The target is an integrase-like protein from Sphingobacteriaceae, possibly one domain of a longer chain.

Target sequence: MRTNINLLFYLKKRSTYKNGPVAIYLRFTVDGQRAEASTGKTCDPSRWNTQADRAIGTKEDARTLNSYLDTLQAKAQEIHRWMTANDEMVTAESLKNRFIYW

Starting binder, a 76-residue minibinder: MTLEEIAEEVGREAVSRGLELMEQLRFAKERFRERMEELRRSGEAEGVTREDENELFFTFVINALVSADLEEKARQ

Folding the sequences together gives this model.
């Protein structure tokens, strides 16, 4: 059993939101600390299942988006396992930064 | 080409080269840096903050990794 992380996809509405697709963000939570980054994808709030943190429906557009999110989640967990195997400290920020490490 | 399209090609190229996950990350990072340098030279990156660039980079890397996963599955 590795250090537990939580990954959550959510729609980040701006205070100026009126209608239309909203950016999907990935939130990394480790030991109560949070970090987040844009997934580069959007979804209309009426087509989003917050409880499942995925798009609603089985049509091609929902399946494609959900497959993208599934892959992103799997890759993030793989990076977490790599960091653990290499004795790197895992925090929400360090996990996020491993994707954007310069 | 858009950053998304370039990232997708990077993912397919990474698979063609037989790169593992952390190598794929490094490859994508290098290609993003190259593209950003091109955009800076052409003036197309004016006004891009460091925070903006980090978000673009995160999205680019993720798109590349997803593309690599799809390419690996297509080759099986």
């Amino acid at each position: 059993m590795r250090t537990n992380i939580n990954l959550l996809f959510y729609l980040k509405k701006r205070s100026t939101y009126k209608n239309g697709p909203v950016a999907i963000y990935l939130r990394f939570t480790v030991d109560g600390q949070r970090a987040e980054a844009s997934t580069g994808k959007t979804c209309d709030p009426s087509r989003w299942n917050t409880q499942a943190d995925r798009a609603i429906g089985t049509k091609e557009d929902a399946r494609t988006l959900n497959s993208y999110l599934d892959t992103l989640q799997a890759k993030a967990q793989e990076i977490h396992r790599w960091m653990t195997a290499n004795d790197e400290m895992v925090t929400a920020e360090s996990l996020k930064n491993r994707f954007i490490y310069w | 080409m858009t950053l998304e399209e370039i990232a997708e090609e990077v993912g397919r190229e990474a698979v063609s080269r037989g790169l593992e996950l952390m190598e794929q990350l490094r490859f994508a990072k290098e290609r993003f840096r190259e593209r950003m340098e091109e955009l800076r030279r052409s003036g197309e990156a004016e006004g891009v903050t460091r925070e903006d660039e980090n978000e673009l980079f995160f999205t680019f890397v993720i798109n590349a990794l997803v593309s690599a996963d799809l390419e690996e599955k297509a080759r099986q």

All structures and outcomes described here are computed, and no experiment has yet tested any of these effects.

## Candidate 1: I62->A, V66->D, D69->M

All three mutations lie on the binder's helix 3. In the starting design, I62 packs against the target's Y68, L72 and F99, and V66 against Y68 and T71. D69 touches T71 and K75 and forms a salt bridge with K75. Together the mutations are predicted to weaken binding greatly, so the starting design remains the current lead. The model finds no reliable placement for the new side chains. The set removes hydrophobic bulk, puts a charge at 66 and gives up the acid facing K75, which probably suits this surface poorly, though the three effects cannot be separated.

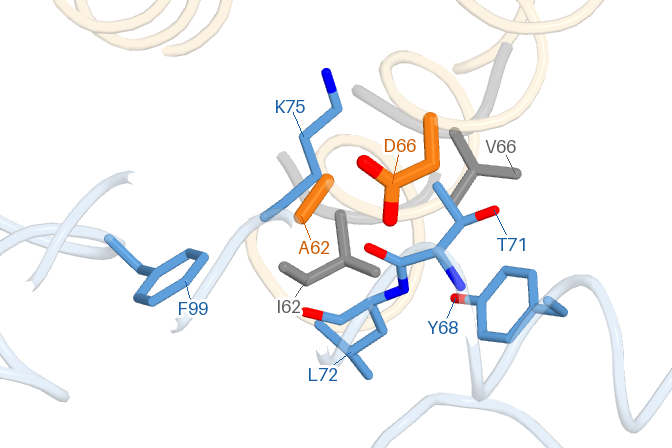
Binder mutations I62->A and V66->D beside target residues Y68, L72 and F99, modelled on the earlier pose, with old side chains gray, new ones orange and the target blue. These views use one predicted model apiece and draw its polar contacts as dashes; only those that persist from model to model count as bonds in the text.

## Candidate 2: K29->N, L56->N, D69->E

K29, on helix 2, packs on the target's Y101, and its side chain hydrogen-bonds to the backbone of R98 and Y101. L56, on helix 3, has no lasting target contact. D69 holds its salt bridge with K75, and glutamate keeps the negative charge there. This candidate is predicted to bind more weakly than the current lead, which stays in place. No trustworthy set of new contacts emerges. Asparagine is shorter than lysine and uncharged, so it may not replace the contacts of K29, but the change at L56 could also contribute.

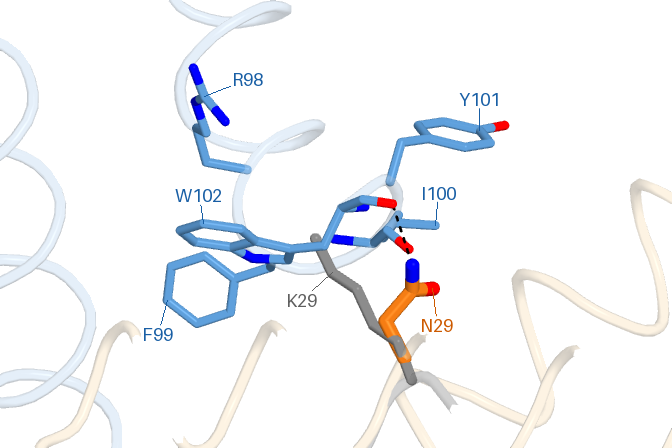
Binder mutation K29->N near target residues R98, Y101 and W102.

## Candidate 3: F58->Y, L65->W, D69->L

F58 sits on helix 3 against the target's A37, S38, F99 and I100. L65 packs on K75, the same lysine that pairs with D69. The combination is predicted to be very harmful, and the current lead is unchanged. The new interface is too uncertain to read. Leucine at 69 cannot form a salt bridge with K75, a likely part of the loss, while the shares due to tyrosine and tryptophan remain unknown.

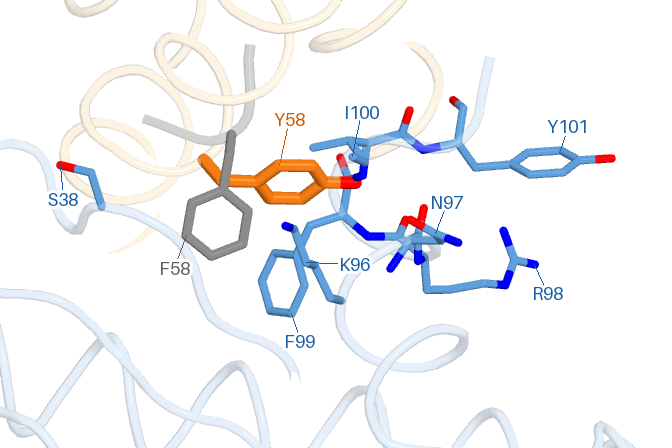
Binder mutation F58->Y, modelled on the earlier pose, beside target residues S38, F99 and I100.

## Candidate 4: L21->M, R33->K, N54->D

On helix 2, L21 packs on the target's E78 and I79, while R33 only grazes Y101. On helix 3, N54 packs on I100 and hydrogen-bonds to W102. The three mutations are predicted to weaken binding, and the current lead is kept. The model gives no dependable contacts for the replacements. Two of the changes are conservative in character, and the contacts do not show which mutation matters or why.

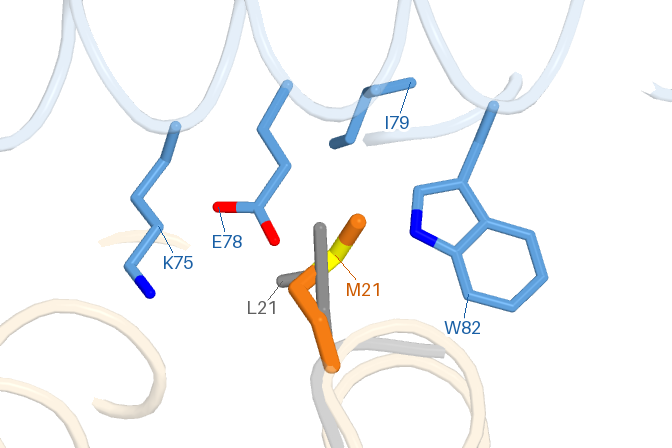
Binder mutation L21->M near target residues E78, I79 and W82.

## Candidate 5: F58->Y, D69->E

Here F58->Y returns with only one companion. F58 packs on the target's A37, S38, F99 and I100; D69 touches T71 and bridges to K75, a pairing that glutamate could in principle retain. Even so, the pair is predicted to bind far more weakly, leaving the current lead as it was. Neither new side chain is placed with confidence. Tyrosine adds a polar hydroxyl where phenylalanine meets a largely hydrophobic patch, a plausible source of trouble, though this pair alone does not isolate it.

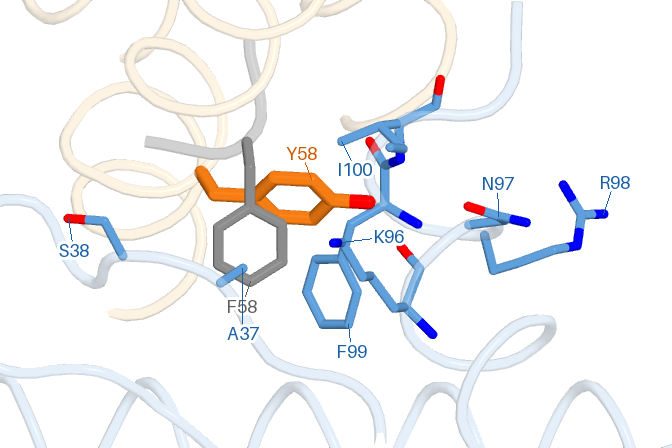
Binder mutation F58->Y, modelled on the earlier pose, with target residues A37, F99 and I100.

## Candidate 6: K29->Q, F57->A, T59->R

K29 makes side-chain hydrogen bonds to the backbone of the target's R98 and Y101. F57, on helix 3, packs on F99, I100 and W102, and T59 lies lightly against T39 and G40. This trio is predicted to be harmful, and the current lead carries on. The predicted complex is too unsure to show what the new residues touch. Glutamine lacks lysine's charge and alanine lacks the phenyl ring, while arginine brings bulk to a lightly packed spot; any of these may contribute.

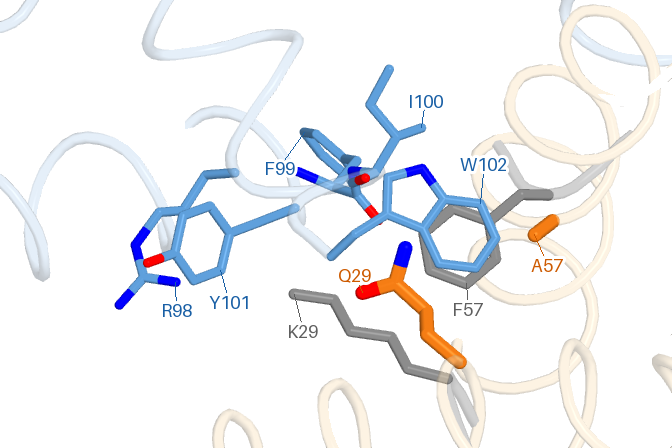
Binder mutations K29->Q and F57->A, modelled on the earlier pose, near target residues R98, I100 and W102.

## Candidate 7: R50->Q, F58->G, V61->A

All three positions are on helix 3. R50 packs on the target's W102, F58 covers A37, S38, F99 and I100, and V61 has no steady partner. The outcome is a large predicted loss of binding, and the current lead stands. No replacement contacts can be named with confidence. Glycine has no side chain to fill the place of F58's ring, which is the likeliest reason, although the other two mutations are not ruled out.

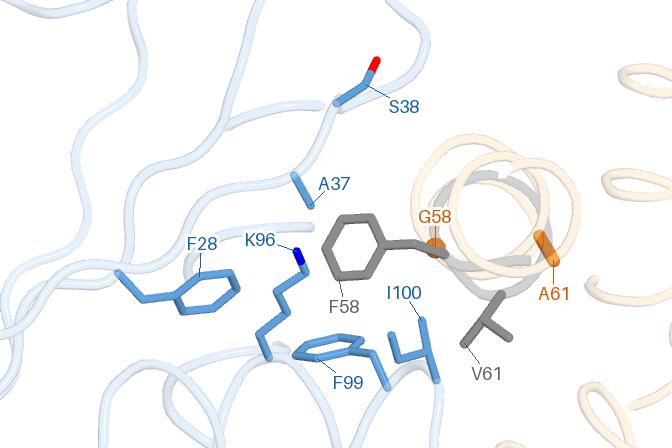
Binder mutations F58->G and V61->A, modelled on the earlier pose, near target residues A37, F99 and I100.

## Candidate 8: M22->F, F32->W, V61->E

M22 and F32 are on helix 2, where M22 packs on the target's W82 and R98, and F32 on W102. V61, on helix 3, makes no steady contact. The set is predicted to weaken binding severely, so the current lead does not change. The model leaves the new arrangement unresolved. Both helix 2 replacements are larger and rigidly aromatic and may fit poorly, but a new charge at 61 is an equally open explanation.

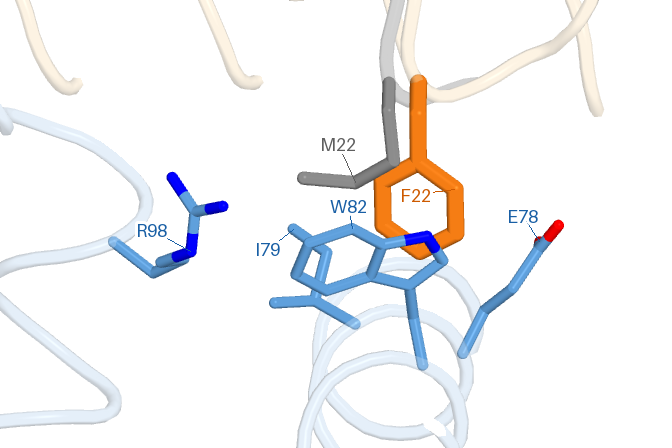
Binder mutation M22->F, modelled on the earlier pose, beside target residues I79, W82 and R98.

## Candidate 9: F58->M, I62->V, D69->W

F58 packs on the target's A37, S38, F99 and I100; I62, one turn further along helix 3, meets Y68, L72 and F99. D69 forms the salt bridge with K75. This candidate is predicted to be far inferior in binding, and the current lead holds. Its contacts cannot be read reliably. Tryptophan removes the negative charge opposite K75 and methionine removes an aromatic ring, so either change may be costly.

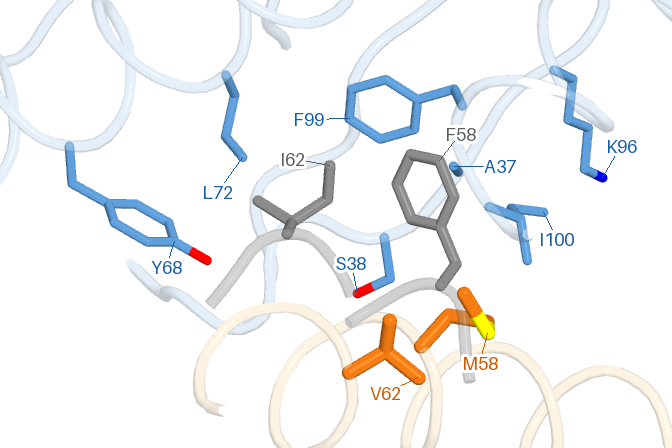
Binder mutations F58->M and I62->V near target residues A37, Y68, L72 and F99.

## Candidate 10: V48->I, I62->A, D69->E

V48 lies in a loop away from the target. I62 packs on the target's Y68, L72 and F99, and D69 on T71 and K75, with a salt bridge to K75. Together these mutations are predicted to strengthen binding greatly, and all three enter the current lead. I48 still touches nothing steadily, A62 keeps only L72, and E69 preserves both the packing and the salt bridge. Elsewhere, K29 and V61 now pack on F99, and T59 hydrogen-bonds to the backbone of S38. The smaller alanine may let the helix settle differently, but no single mutation can be credited.

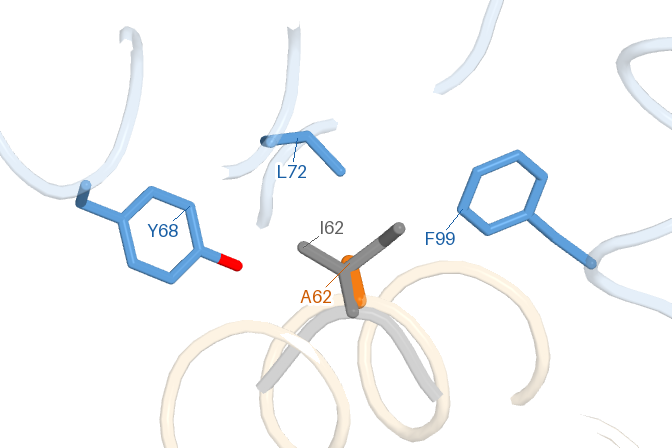
Binder mutation I62->A with target residues Y68, L72 and F99.

## Candidate 11: N63->H, V66->L

In the updated lead, N63 packs on and hydrogen-bonds to the target's Y68, while V66 packs on Y68, T71 and L72. Both are on helix 3. The pair is predicted to bind much more weakly, and the current lead is retained. The model does not commit to new contacts. Both replacements are larger than the residues they replace, so crowding near Y68 is a reasonable suspicion, with no way to divide the blame.

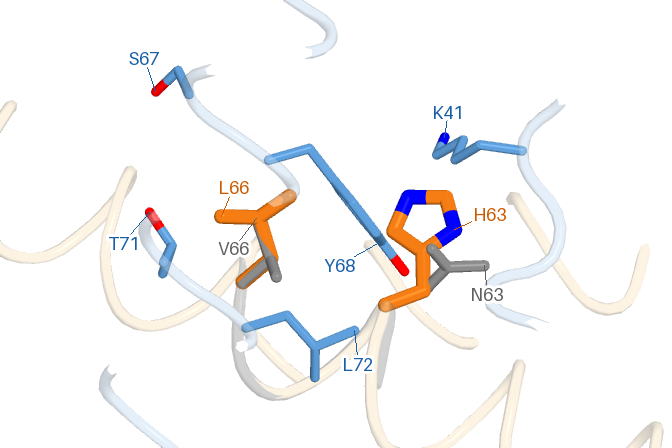
Binder mutations N63->H and V66->L, modelled on the earlier pose, near target residues Y68, T71 and L72.

## Candidate 12: R50->F, E53->D, F58->L

R50 now only brushes the target's Y101, and E53 has no steady contact. F58 packs on F28, A37, F99 and I100. The three helix 3 mutations are predicted to be strongly harmful, and the current lead survives. No firm picture of the altered interface is available. Leucine is hydrophobic but lacks phenylalanine's aromatic ring, which may leave the patch less well filled; an exposed phenylalanine at 50 could also matter.

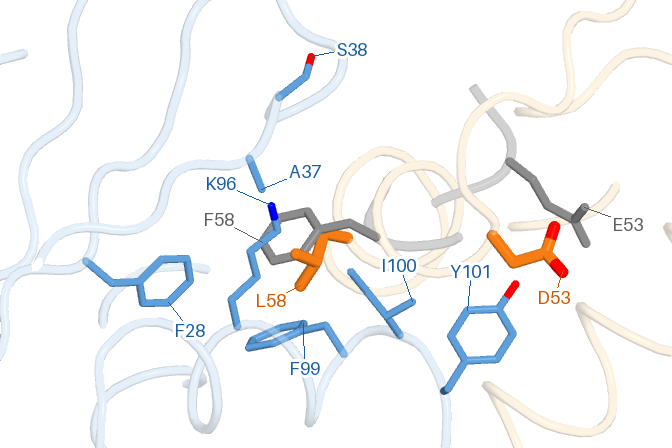
Binder mutations F58->L and E53->D, modelled on the earlier pose, near target residues F28, A37, F99 and I100.

## Candidate 13: E55->V, F58->W, V66->Y

E55 makes only slight contact with the target's Y25 and S38. F58 packs on F28, A37, F99 and I100, and V66 on Y68, T71 and L72. A large drop in binding is predicted for this helix 3 trio, so the current lead stays. The new side chains have no dependable placement. Tryptophan and tyrosine are both bulkier than the residues they replace, and a tight fit at either site could explain the result.

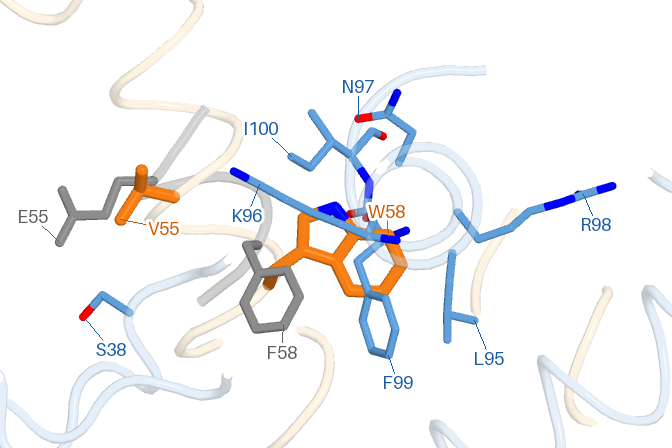
Binder mutations F58->W and E55->V, modelled on the earlier pose, near target residues S38, K96, F99 and I100.

## Candidate 14: N54->E, T59->A

N54 packs on the target's I100, and T59 hydrogen-bonds to the backbone of S38. Both are on helix 3. The pair is predicted to bind more tightly, and both mutations join the current lead. E54 lightly touches K96 and I100, and A59 rests loosely near S38, T39, G40 and Y68. F58 gains packing on K96, while N63 loses a hydrogen bond to Y68. A negative charge near K96 may help, but the direct contacts are slight and do not fully explain the gain.

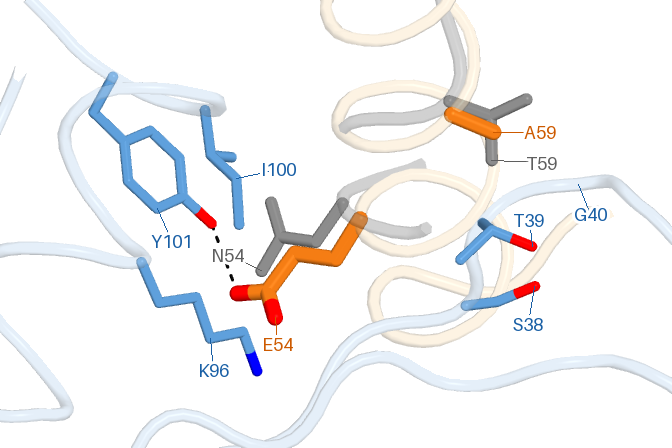
Binder mutations N54->E and T59->A near target residues S38, G40, K96 and I100.

## Candidate 15: L21->R, E30->L, F57->I

On helix 2, L21 packs on the target's E78 and I79, and E30 has no steady contact. On helix 3, F57 now packs on I100 alone. These mutations are predicted to weaken binding greatly, and the current lead is untouched. The resulting contacts remain unclear. Arginine could attract E78 but gives up a hydrophobic side chain beside I79, which may cost more than it returns; the other two changes cloud that reading.

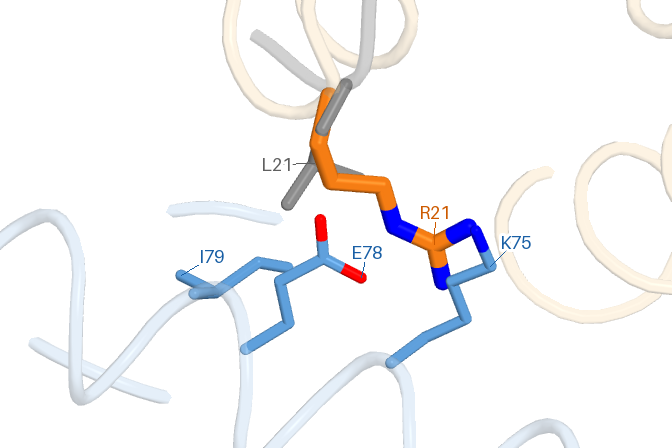
Binder mutation L21->R, modelled on the earlier pose, near target residues K75, E78 and I79.

## Candidate 16: F57->G, N63->A, E72->R

F57 packs on the target's I100. N63 packs on Y68 and hydrogen-bonds to it through its own backbone, and E72, also on helix 3, touches nothing steadily. The trio is predicted to be helpful, and all three mutations are carried into the lead. G57 barely meets F99, A63 keeps the backbone hydrogen bond, and R72 remains without a steady contact. Losing the side chain of N63 spares that hydrogen bond, which may be why the change is tolerated; the contacts do not account for the overall gain.

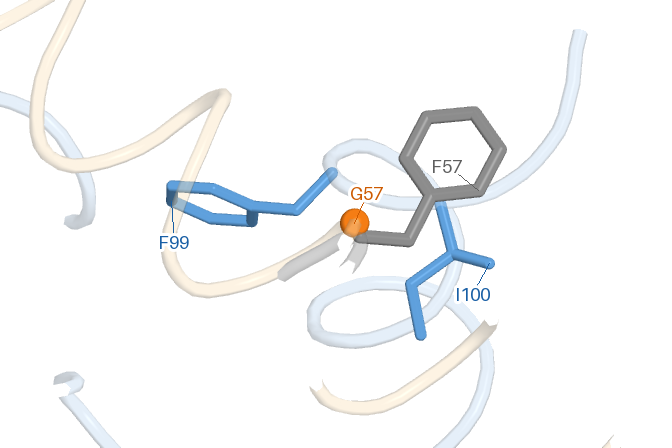
Binder mutation F57->G near target residues F99 and I100.

## The final design

Candidate 16 is the overall best, with binding predicted to be far stronger than that of the starting design. It carries V48->I, N54->E, F57->G, T59->A, I62->A, N63->A, D69->E and E72->R.

Final binder sequence: MTLEEIAEEVGREAVSRGLELMEQLRFAKERFRERMEELRRSGEAEGITREDEEELGFAFVAAALVSAELERKARQ

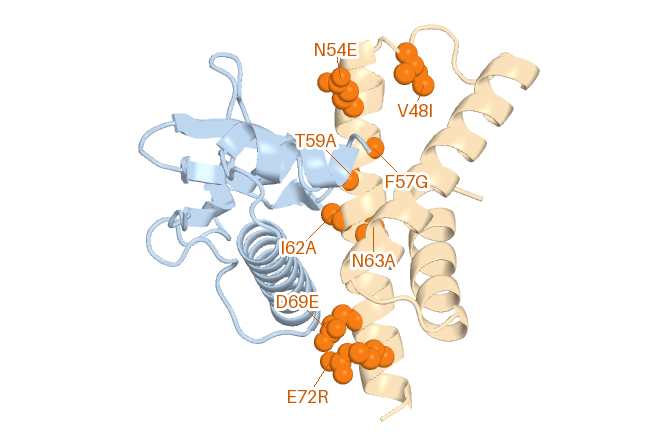
The whole final complex, with the target pale blue, the binder pale orange and the mutated side chains shown as orange spheres.

## What this target wants from a binder

The predictions favor a hydrophobic core on helix 3. F58 sits at its center, against the target's F28, A37, K96, F99 and I100. Every candidate replacing it, with Y, G, M, L or W, is predicted to bind far more weakly. Each also carried other mutations, but the pattern favors keeping phenylalanine. V66, against Y68, T71 and L72, likewise appears best left as valine: the sets containing D, L or Y all fare badly.

Position 69 favors an acid facing K75. Glutamate keeps the salt bridge in the final design, whereas the sets with M, L or W lose heavily. Glutamate does not rescue a candidate with unfavorable partners, however.

Small residues are accepted at 57, 59, 62 and 63. Their value depends on context, since I62->A appears in both a poor set and a strongly improved one, and F57->A appears in a poor set although glycine is later accepted. At 54, glutamate is accepted and ends up contacting I100 and Y101; aspartate appears only in a weaker set.

On helix 2, the predictions favor keeping L21 and L25 against I79, M22 against W82 and R98, and K29 for its side-chain hydrogen bonds to the backbone of R98 and Y101. The replacements tried at 21, 22 and 29 all sit in weaker candidates, though never alone; L25 was not varied.

The changes to avoid first are therefore any substitution of F58, a charge or extra bulk at 66, and loss of the acid at 69.